Side-chain replacements in a minibinder against a beta flower protein

The target was a 4-fold beta flower domain-containing protein from Pseudomonadota, or possibly one domain of it: MTPIFDRNCTHVGWYHEERAYVFDTRMQFIAFVHGRGLFSLRAKHLGFFIAGIFRDREAGAVAFTPGHLVGPTPSVPPVPPTPAVPPTLNTPSAPPTPPAPQAPSGAWSRISWGALLIS

The starting design was an 88-residue helical minibinder: QSWRPTRRALRNMIRFLEAEYRELARALRRARRRGDRELAREILSVMGDIRELIRELREALEDGRPLDVRDFLRRLSNVMNRAFRIMQ

Predicted starting complex, target first:
């Protein structure tokens, strides 16, 4: 997993790159990524995940992970999930296709990480 | 891609890395008690890299030294992946 930081470098969650799962700081499964889209557990489109950056629907940056793109990483054995991952983690089947994102900007969104997750 | 870090962002990142360093120090003590020399060496290597990242953040915070944020984030990503494997 890799940490998720907000604009102030506050640790707000964890991102599991191989499963494309988003966890809060208590390791609760709260969102997932499919393609470029960020979705709620009910498959509602919340925003985007592009080049290591979580964005709102207007493509404003909300949070980042420390990598830019996933670089050339050697094969790494699967690591066990951290404690508190729910045993009933189900990947929703096919979430709706989101609209194409606007061009990513260097600007921060007005909304917080918490606001993004309930948007 | 880089965001210009504020002093608040630098302090929060230092706080985060200090917490990770403390968790690794606990893991190191466990590895030494088990006699796992290979794991202990790996933990020490990651802790050293975290100390270097913290030093750079403090120089940026206290001395105004420029920080190469892209290179910093790449090294942070590497350190976090290694630390996650250790603490499984």
């Amino acid at each position: 997993m890799t940490p998720i930081f907000d604009r102030n470098c506050t640790h707000v969650g964890w991102y599991h790159e191989e499963r494309a799962y988003v966890f809060d700081t208590r390791m609760q499964f709260i969102a997932f990524v499919h393609g470029r889209g960020l979705f709620s557990l009910r498959a509602k489109h919340l925003g985007f995940f592009i080049a290591g950056i979580f964005r709102d629907r207007e493509a404003g940056a909300v949070a980042f992970t420390p990598g830019h793109l996933v670089g050339p990483t050697p094969s790494v054995p699967p690591v066990p999930p951290t404690p508190a991952v729910p045993p009933t983690l189900n990947t929703p089947s096919a979430p709706p296709t989101p609209p194409a994102p606007q061009a990513p900007s260097g600007a921060w969104s007005r909304i917080s990480w918490g606001a993004l997750l309930i948007s | 891609q880089s965001w210009r870090p504020t002093r608040r962002a630098l302090r929060n990142m230092i706080r985060f890395l200090e917490a990770e360093y403390r968790e690794l120090a606990r893991a190191l003590r466990r590895a030494r008690r088990r006699g796992d020399r290979e794991l202990a060496r790996e933990i020490l290597s990651v802790m050293g890299d975290i100390r270097e990242l913290i030093r750079e953040l403090r120089e940026a915070l206290e001395d105004g030294r420029p920080l190469d944020v892209r290179d910093f984030l790449r090294r942070l990503s590497n350190v976090m992946n290694r630390a996650f494997r250790i603490m499984q």

The site combined a hydrophobic surface, formed by the target's strand residues Pro3, Phe5, Trp14 and Phe64 and loop residue Pro66, with a more polar loop running from Arg7 to His11. The binder's first helix lay against this loop and reached Pro3 and Phe5, while its third helix covered the hydrophobic surface and the target's Met1. All structures and changes in binding described here were computed, and none was checked by experiment. Each round altered the working design, meaning the best sequence up to that point.

Round 1 put glutamine in place of Ala9, arginine in place of Ala19 and alanine in place of Ser77. Predicted affinity was much higher. On the first helix, Ala9 had touched only the target's Cys9, whereas Gln9 also lay against Asn8 and hydrogen-bonded to the backbone of Arg7. Arg19 formed a hydrogen bond to the target's His11, where alanine had made no lasting contact. On the third helix, Ala77 met the target's Pro66 as serine had. Longer polar side chains plausibly suited the loop, but the binder also shifted, and no single replacement could be credited. All three entered the working design.

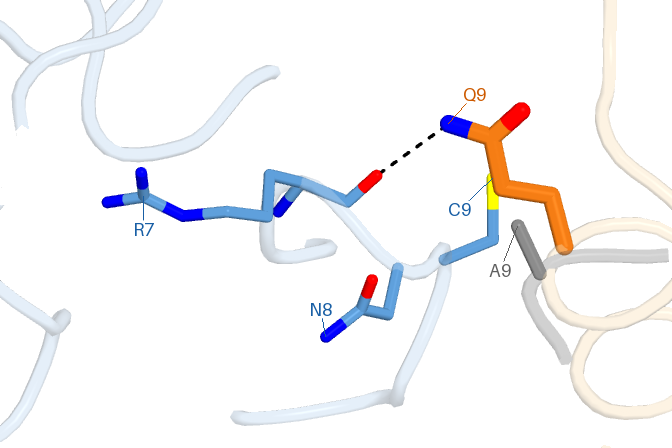
Glutamine in place of Ala9 beside target Arg7, Asn8 and Cys9, with the old side chain gray, the new one orange and the target's residues blue. Throughout, dashed lines are the polar contacts of just the one model drawn; the text goes by what most predictions agree on, which may be fewer bonds.

Round 2 tried asparagine in place of Trp3, lysine in place of Val69, glutamate in place of Leu76 and leucine in place of Asn81. Predicted binding was greatly reduced, and no reliable complex could be modelled. Of these binder residues only Leu76 had been firmly engaged, resting on the target's Phe5 and Pro66. Burying a carboxylate against those nonpolar rings was a likely cost, and the variant was discarded.

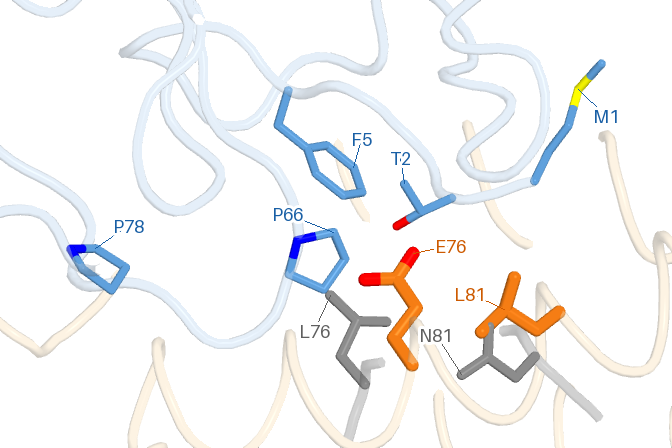
Leucine in place of Asn81 and glutamate in place of Leu76, with target Met1, Phe5 and Pro66.

Round 3 introduced leucine in place of both Glu20 and Val69, glutamate in place of Leu73 and serine in place of Arg74. The variant underperformed badly in silico and was dropped, its position on the target uncertain. Leu73 had covered the target's Pro66, while the others made little or no contact, so suspicion fell mainly on the new charge at position 73.

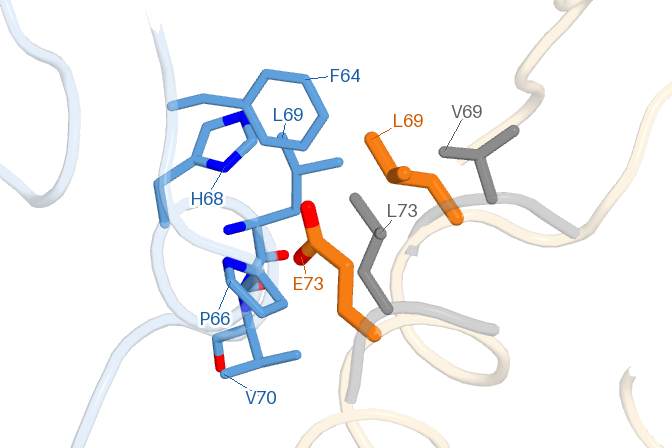
Glutamate in place of Leu73 and leucine in place of Val69, overlaid on the earlier complex near target Phe64, Pro66 and Leu69.

In round 4, tyrosine in place of both Asn12 and Arg19 was predicted to be severely damaging and was not kept. No dependable binding mode emerged. Asn12 had sat against the target's Cys9 and hydrogen-bonded to Thr10 and the backbone of Asn8, while Arg19 had bonded to His11. Bulky, rigid rings probably could not reproduce that geometry.

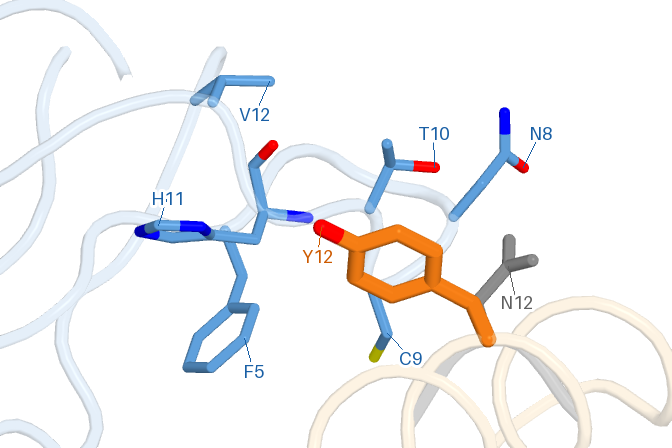
Tyrosine in place of Asn12, overlaid on the earlier complex near target Asn8, Cys9 and Thr10.

Round 5 paired leucine in place of Phe16 with glutamate in place of Leu73. Predicted affinity was far lower, the docking was unclear, and both were set aside. Phe16, on the first helix, had nestled among the target's Pro3, Phe5, His11 and Trp14. Leucine may have underfilled that space, although the glutamate, substituted where Leu73 had met the target's Pro66, could also explain the loss.

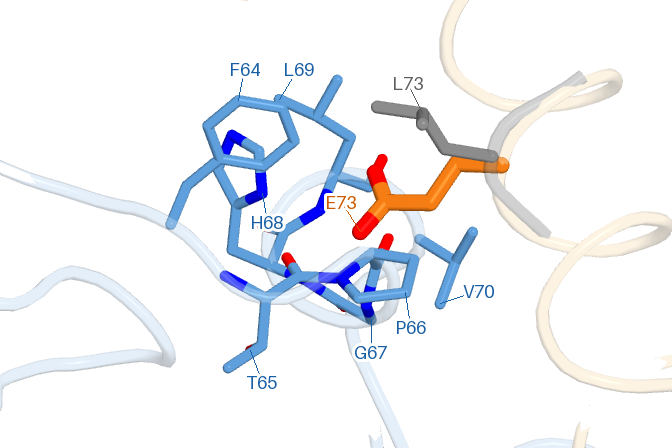
Glutamate in place of Leu73, superimposed on the earlier complex beside target Phe64, Pro66 and Val70.

Round 6 used isoleucine in place of both Gln9 and Leu76, leucine in place of Glu20 and methionine in place of Arg74. The set was predicted to destabilize the complex greatly and was rejected. With no trustworthy structure, only the old contacts offered clues. An isoleucine side chain could not make Gln9's hydrogen bond to the target's Arg7, and at position 76 its branching near the backbone might have fitted the target's Phe5 and Pro66 poorly.

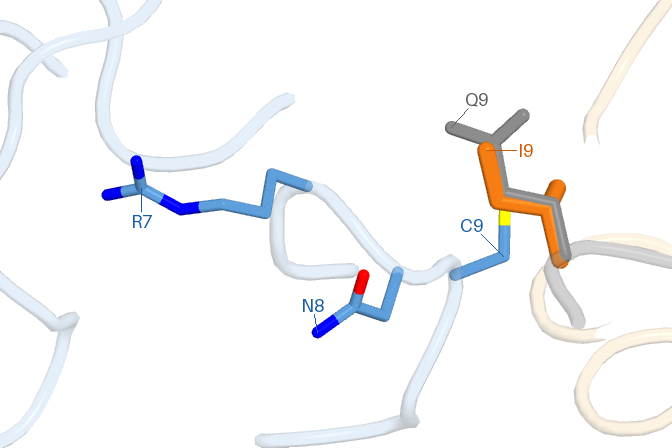
Isoleucine in place of Gln9, overlaid on the earlier complex near target Arg7, Asn8 and Cys9.

Round 7 altered the third helix, with phenylalanine in place of Arg74, valine in place of Ala77, leucine in place of Phe84 and glutamate in place of Arg85. Predicted binding fell sharply, and none was kept. The binder moved, so that Val77 reached the target's Pro3 as well as Pro66, and Leu84 met Trp14 and Met27 instead of Met1. Binder residues Met80 and Asn81 also gained contacts. However, Arg8 left the target's Asn8, and Asn12 lost its hold on Cys9 and Thr10. The gains along one helix apparently did not repay the losses along the other.

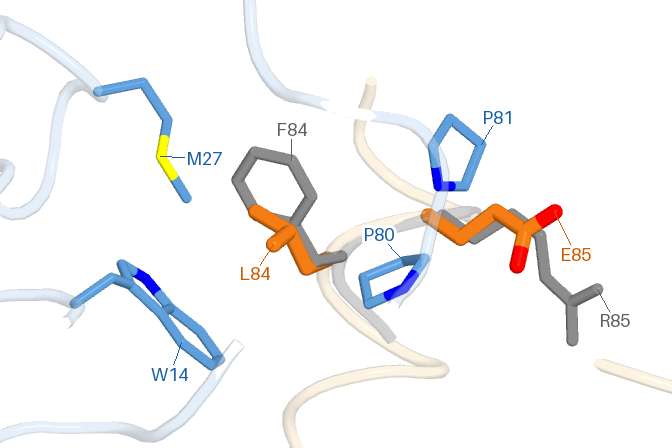
Leucine in place of Phe84 and glutamate in place of Arg85 near target Trp14 and Met27, with the old binder laid onto the new complex.

Round 8 put glutamate in place of Arg19, phenylalanine in place of Arg70 and isoleucine in place of Ala77. Predicted affinity was much lower, and the variant, which could not be placed with confidence, was abandoned. Reversing the charge at position 19 may have broken the bond to the target's His11, and isoleucine may have crowded Pro66 where alanine had fitted.

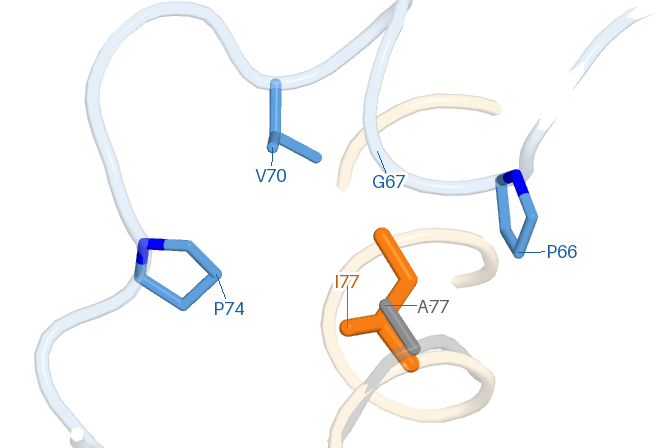
Isoleucine in place of Ala77, overlaid on the earlier complex near target Pro66, Gly67 and Val70.

Round 9 combined lysine in place of Asn12, aspartate in place of Glu20, glutamate in place of Leu73 and tryptophan in place of Phe84. It underperformed by a wide margin in silico, gave no credible complex and was dropped. Charges had supplanted both Asn12's fit to the target loop and Leu73's nonpolar contact with Pro66, so the effect of tryptophan near the target's Met1 could not be read separately.

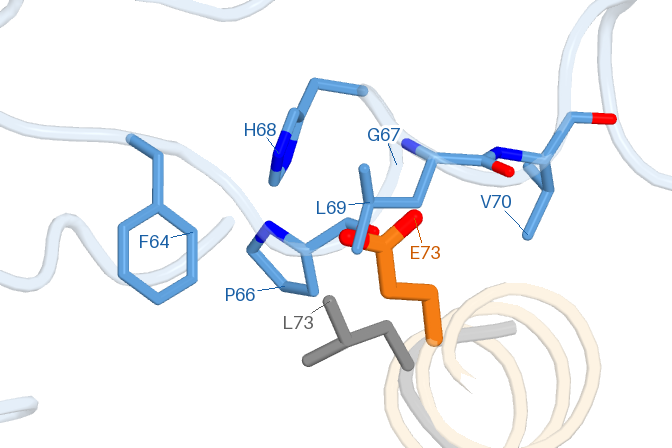
Glutamate in place of Leu73, laid onto the earlier complex with target Phe64, Pro66 and Leu69.

Round 10 brought leucine in place of both Glu20 and Asn81, proline in place of Leu76 and asparagine in place of Ala77. These were predicted to be highly damaging and were discarded, with the interface left unresolved. Leu76 and Ala77 had both rested on the target's Pro66. Proline, lacking a backbone amide hydrogen, may also have distorted the helix that carried them.

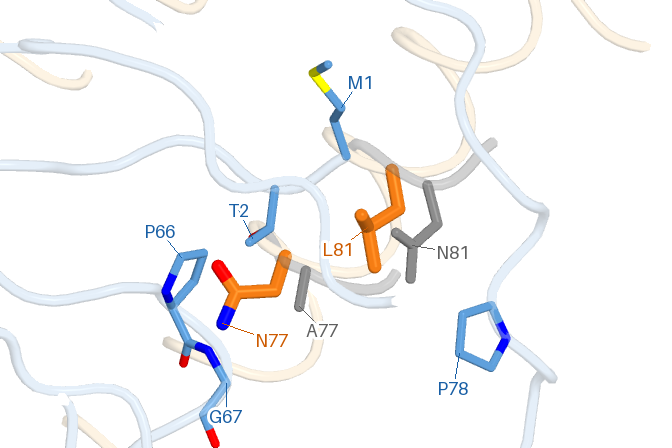
Asparagine in place of Ala77 and leucine in place of Asn81, overlaid on the earlier complex near target Met1 and Pro66.

In round 11, leucine in place of Glu23 and tryptophan in place of Phe84 were predicted to stabilize the complex, and both joined the working design. Position 23, on the first helix, made no lasting target contact in either form. Trp84 lay on the target's Met1 as phenylalanine had, though the binder shifted. The larger ring may have covered the methionine better, or leucine may have steadied its helix; the contacts did not settle which.

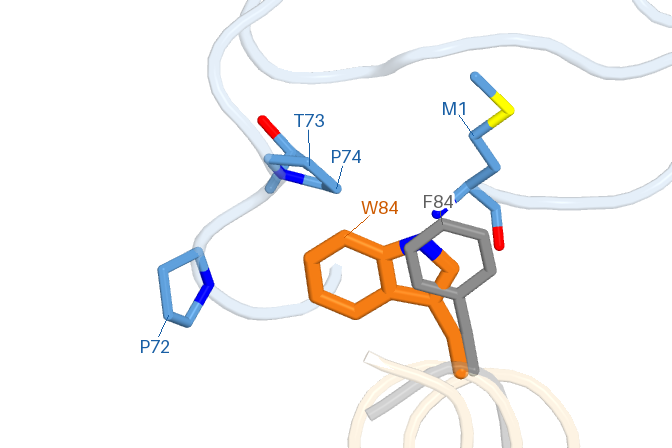
Tryptophan in place of Phe84 near target Met1, Pro72 and Pro74, with the old binder laid onto the new complex.

Round 12 tested methionine in place of Trp3 and histidine in place of Gln88. Predicted binding was reduced, so neither was retained. Both sat in loops at the binder's ends. Trp3 had by now come to rest on the target's Cys9, a contact methionine did not keep, while position 88 stayed free. That loss may have outweighed a new contact between Trp84 and the target's Met27 in the shifted complex.

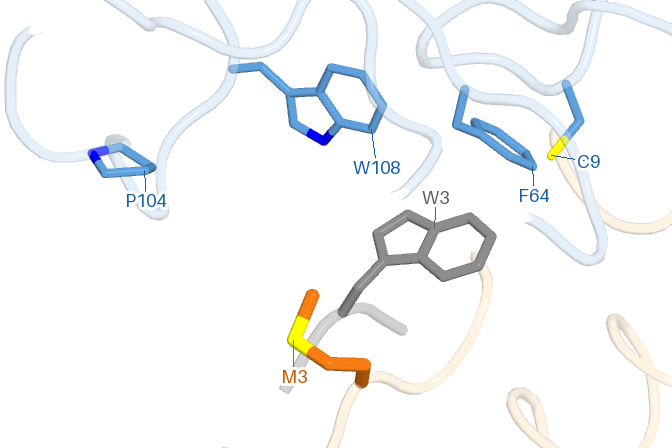
Methionine in place of Trp3, with target Cys9, Phe64, Pro104 and Trp108.

Round 13 put glutamine in place of Asn12 and tyrosine in place of Gln88. Predicted affinity was far lower, no reliable arrangement was found, and the pair was rejected. Gln88 had been outside the interface, which pointed toward position 12. Glutamine carries the same amide as asparagine but one carbon farther out, perhaps too far for the hydrogen bonds to the target's Asn8 and Thr10.

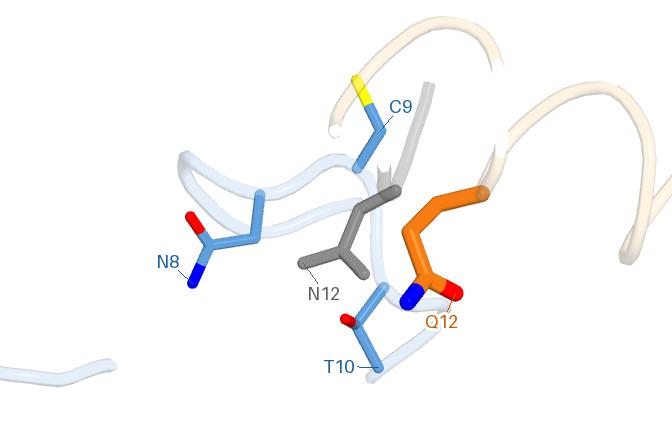
Glutamine in place of Asn12 beside target Asn8, Cys9 and Thr10.

Round 14 introduced tryptophan in place of Ser2, isoleucine in place of Asn81 and glycine in place of Gln88. The variant greatly underperformed in silico, with no well-defined complex, and was dropped. None of the original residues had steadily touched the target, so the contacts did not explain this result.

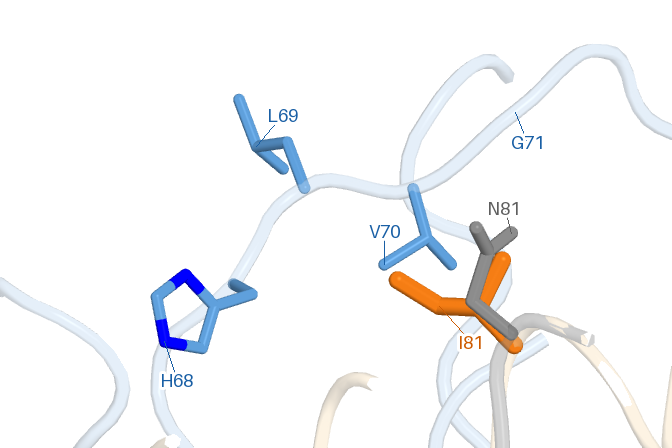
Isoleucine in place of Asn81, overlaid on the earlier complex near target His68, Leu69 and Val70.

Round 15 used threonine in place of Arg8, methionine in place of Phe16, isoleucine in place of Leu76 and tyrosine in place of Gln88. Predicted binding was strongly reduced, the binder's placement became doubtful, and the working design stood. Arg8 had leaned on the target's Asn8, and Phe16 and Leu76 had both met its Phe5. Those two positions remained hydrophobic, hinting that shape mattered as well.

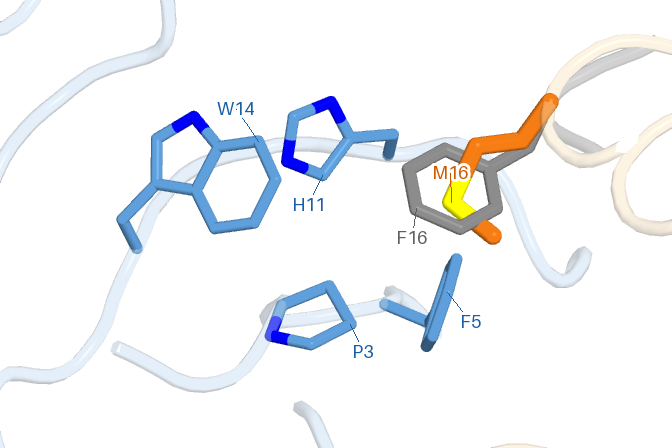
Methionine in place of Phe16, overlaid on the earlier complex among target Pro3, Phe5, His11 and Trp14.

Round 16 put glutamate in place of Arg8, alanine in place of Arg19, serine in place of Ala77 and methionine in place of Trp84. Together they were predicted to destabilize the complex severely, and none was carried forward. In the shifted model Glu8 still met the target's Asn8, Ser77 still met Pro66, and Leu73 gained Phe64. The likelier costs were that Ala19 could not bond to the target's His11 and that Met84 only grazed Met1.

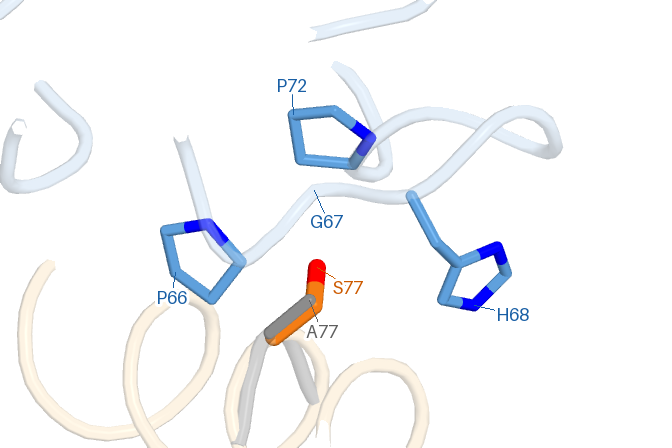
Serine in place of Ala77 near target Pro66, Gly67 and His68, with the old binder laid onto the new complex.

Round 17 tried alanine in place of Phe16, asparagine in place of Leu73, phenylalanine in place of Leu76 and serine in place of Asn81. Predicted affinity dropped steeply, no convincing complex remained, and the set was discarded. Alanine presumably left a gap against the target's Pro3, Phe5, His11 and Trp14, while the leucines that had covered its Pro66 gave way to a polar residue and a bulkier one.

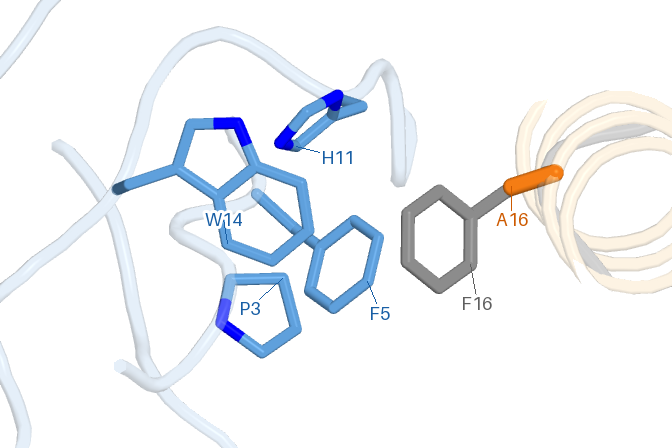
Alanine in place of Phe16, superimposed on the earlier complex among target Pro3, Phe5, His11 and Trp14.

Round 18 combined glutamine in place of Glu20, leucine in place of Val69, methionine in place of Leu73 and lysine in place of Asn81. The variant outperformed the working design in silico and succeeded it. Leu73 had touched only the target's Pro66, but after a shift of the binder Met73 spanned the target's Phe64, Pro66 and Leu69. Gln20 merely brushed the target's Trp14, like the glutamate before it, and binder positions 69 and 81 made no steady contact. Methionine's flexible, nonpolar reach was the most visible explanation, though it was not tested alone.

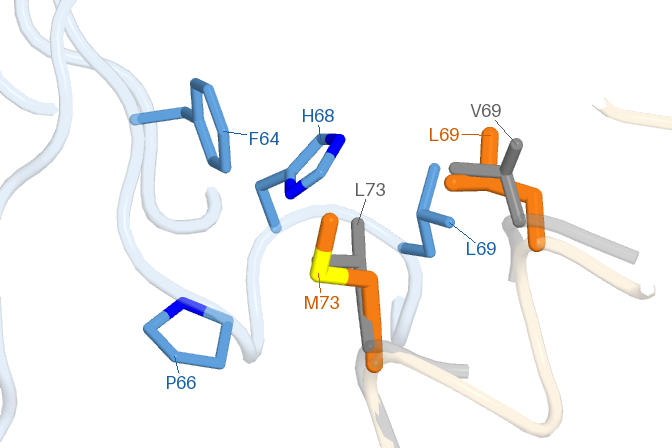
Methionine in place of Leu73 and leucine in place of Val69, with target Phe64, Pro66, His68 and Leu69.

In round 19, isoleucine in place of Met80 and phenylalanine in place of Trp84 were predicted to be very damaging and were not adopted. Although the binder moved, position 80 still met the target's Pro3 and Trp14, and position 84 still met Met1 and Met27. The unchanged partners left the loss unexplained, but the shorter side chains may have fitted them less snugly.

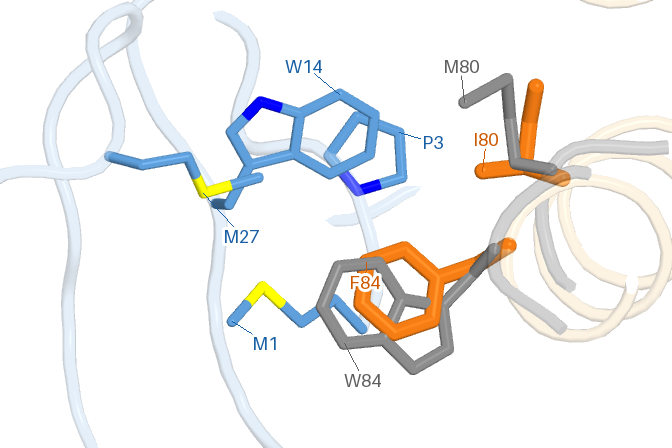
Phenylalanine in place of Trp84 and isoleucine in place of Met80, with target Met1, Pro3, Trp14 and Met27.

The best design was therefore that of round 18, which also carried the replacements of rounds 1 and 11 and had a far higher predicted affinity than the start. Its sequence was: QSWRPTRRQLRNMIRFLERQYRLLARALRRARRRGDRELAREILSVMGDIRELIRELREALEDGRPLDLRDFMRRLANVMKRAWRIMQ

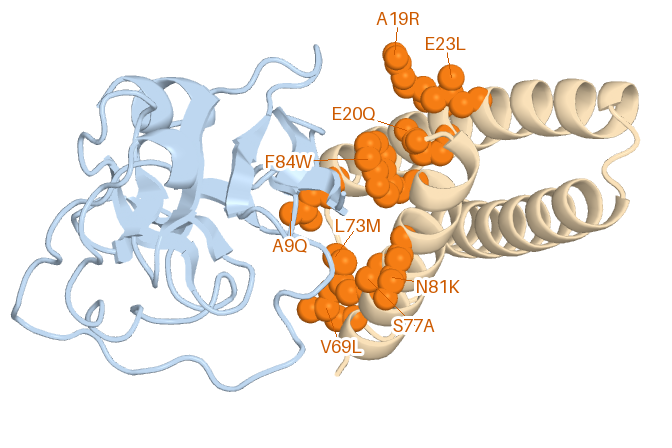
The final complex, with the target pale blue, the binder pale orange and side chains that differ from the start as orange spheres.

The predictions favored a binder that held the target's polar loop and hydrophobic surface together. On the first helix this meant Gln9 and the short amide of Asn12 hydrogen-bonding to the loop, Arg8 against the target's Asn8, nonpolar Met13 against Phe5 and Cys9, and aromatic Phe16 among Pro3, Phe5, His11 and Trp14. Arg19 was retained, although its bond to the target's His11 was not among the final contacts. On the third helix they favored nonpolar side chains of particular shapes: flexible Met73 across the target's Phe64, Pro66 and Leu69, Leu76 on Phe5 and Pro66, small Ala77 on Pro66, unbranched Met80 on Pro3 and Trp14, and broad Trp84 on Met1 and Met27.

The predictions disfavored variants with glutamate at binder position 73 or 76, a larger residue at 12, a nonaromatic one at 16, proline in the third helix, or beta-branched side chains at 76, 77 or 80. Because every replacement arrived with others, these preferences were inferred from combinations rather than established one position at a time.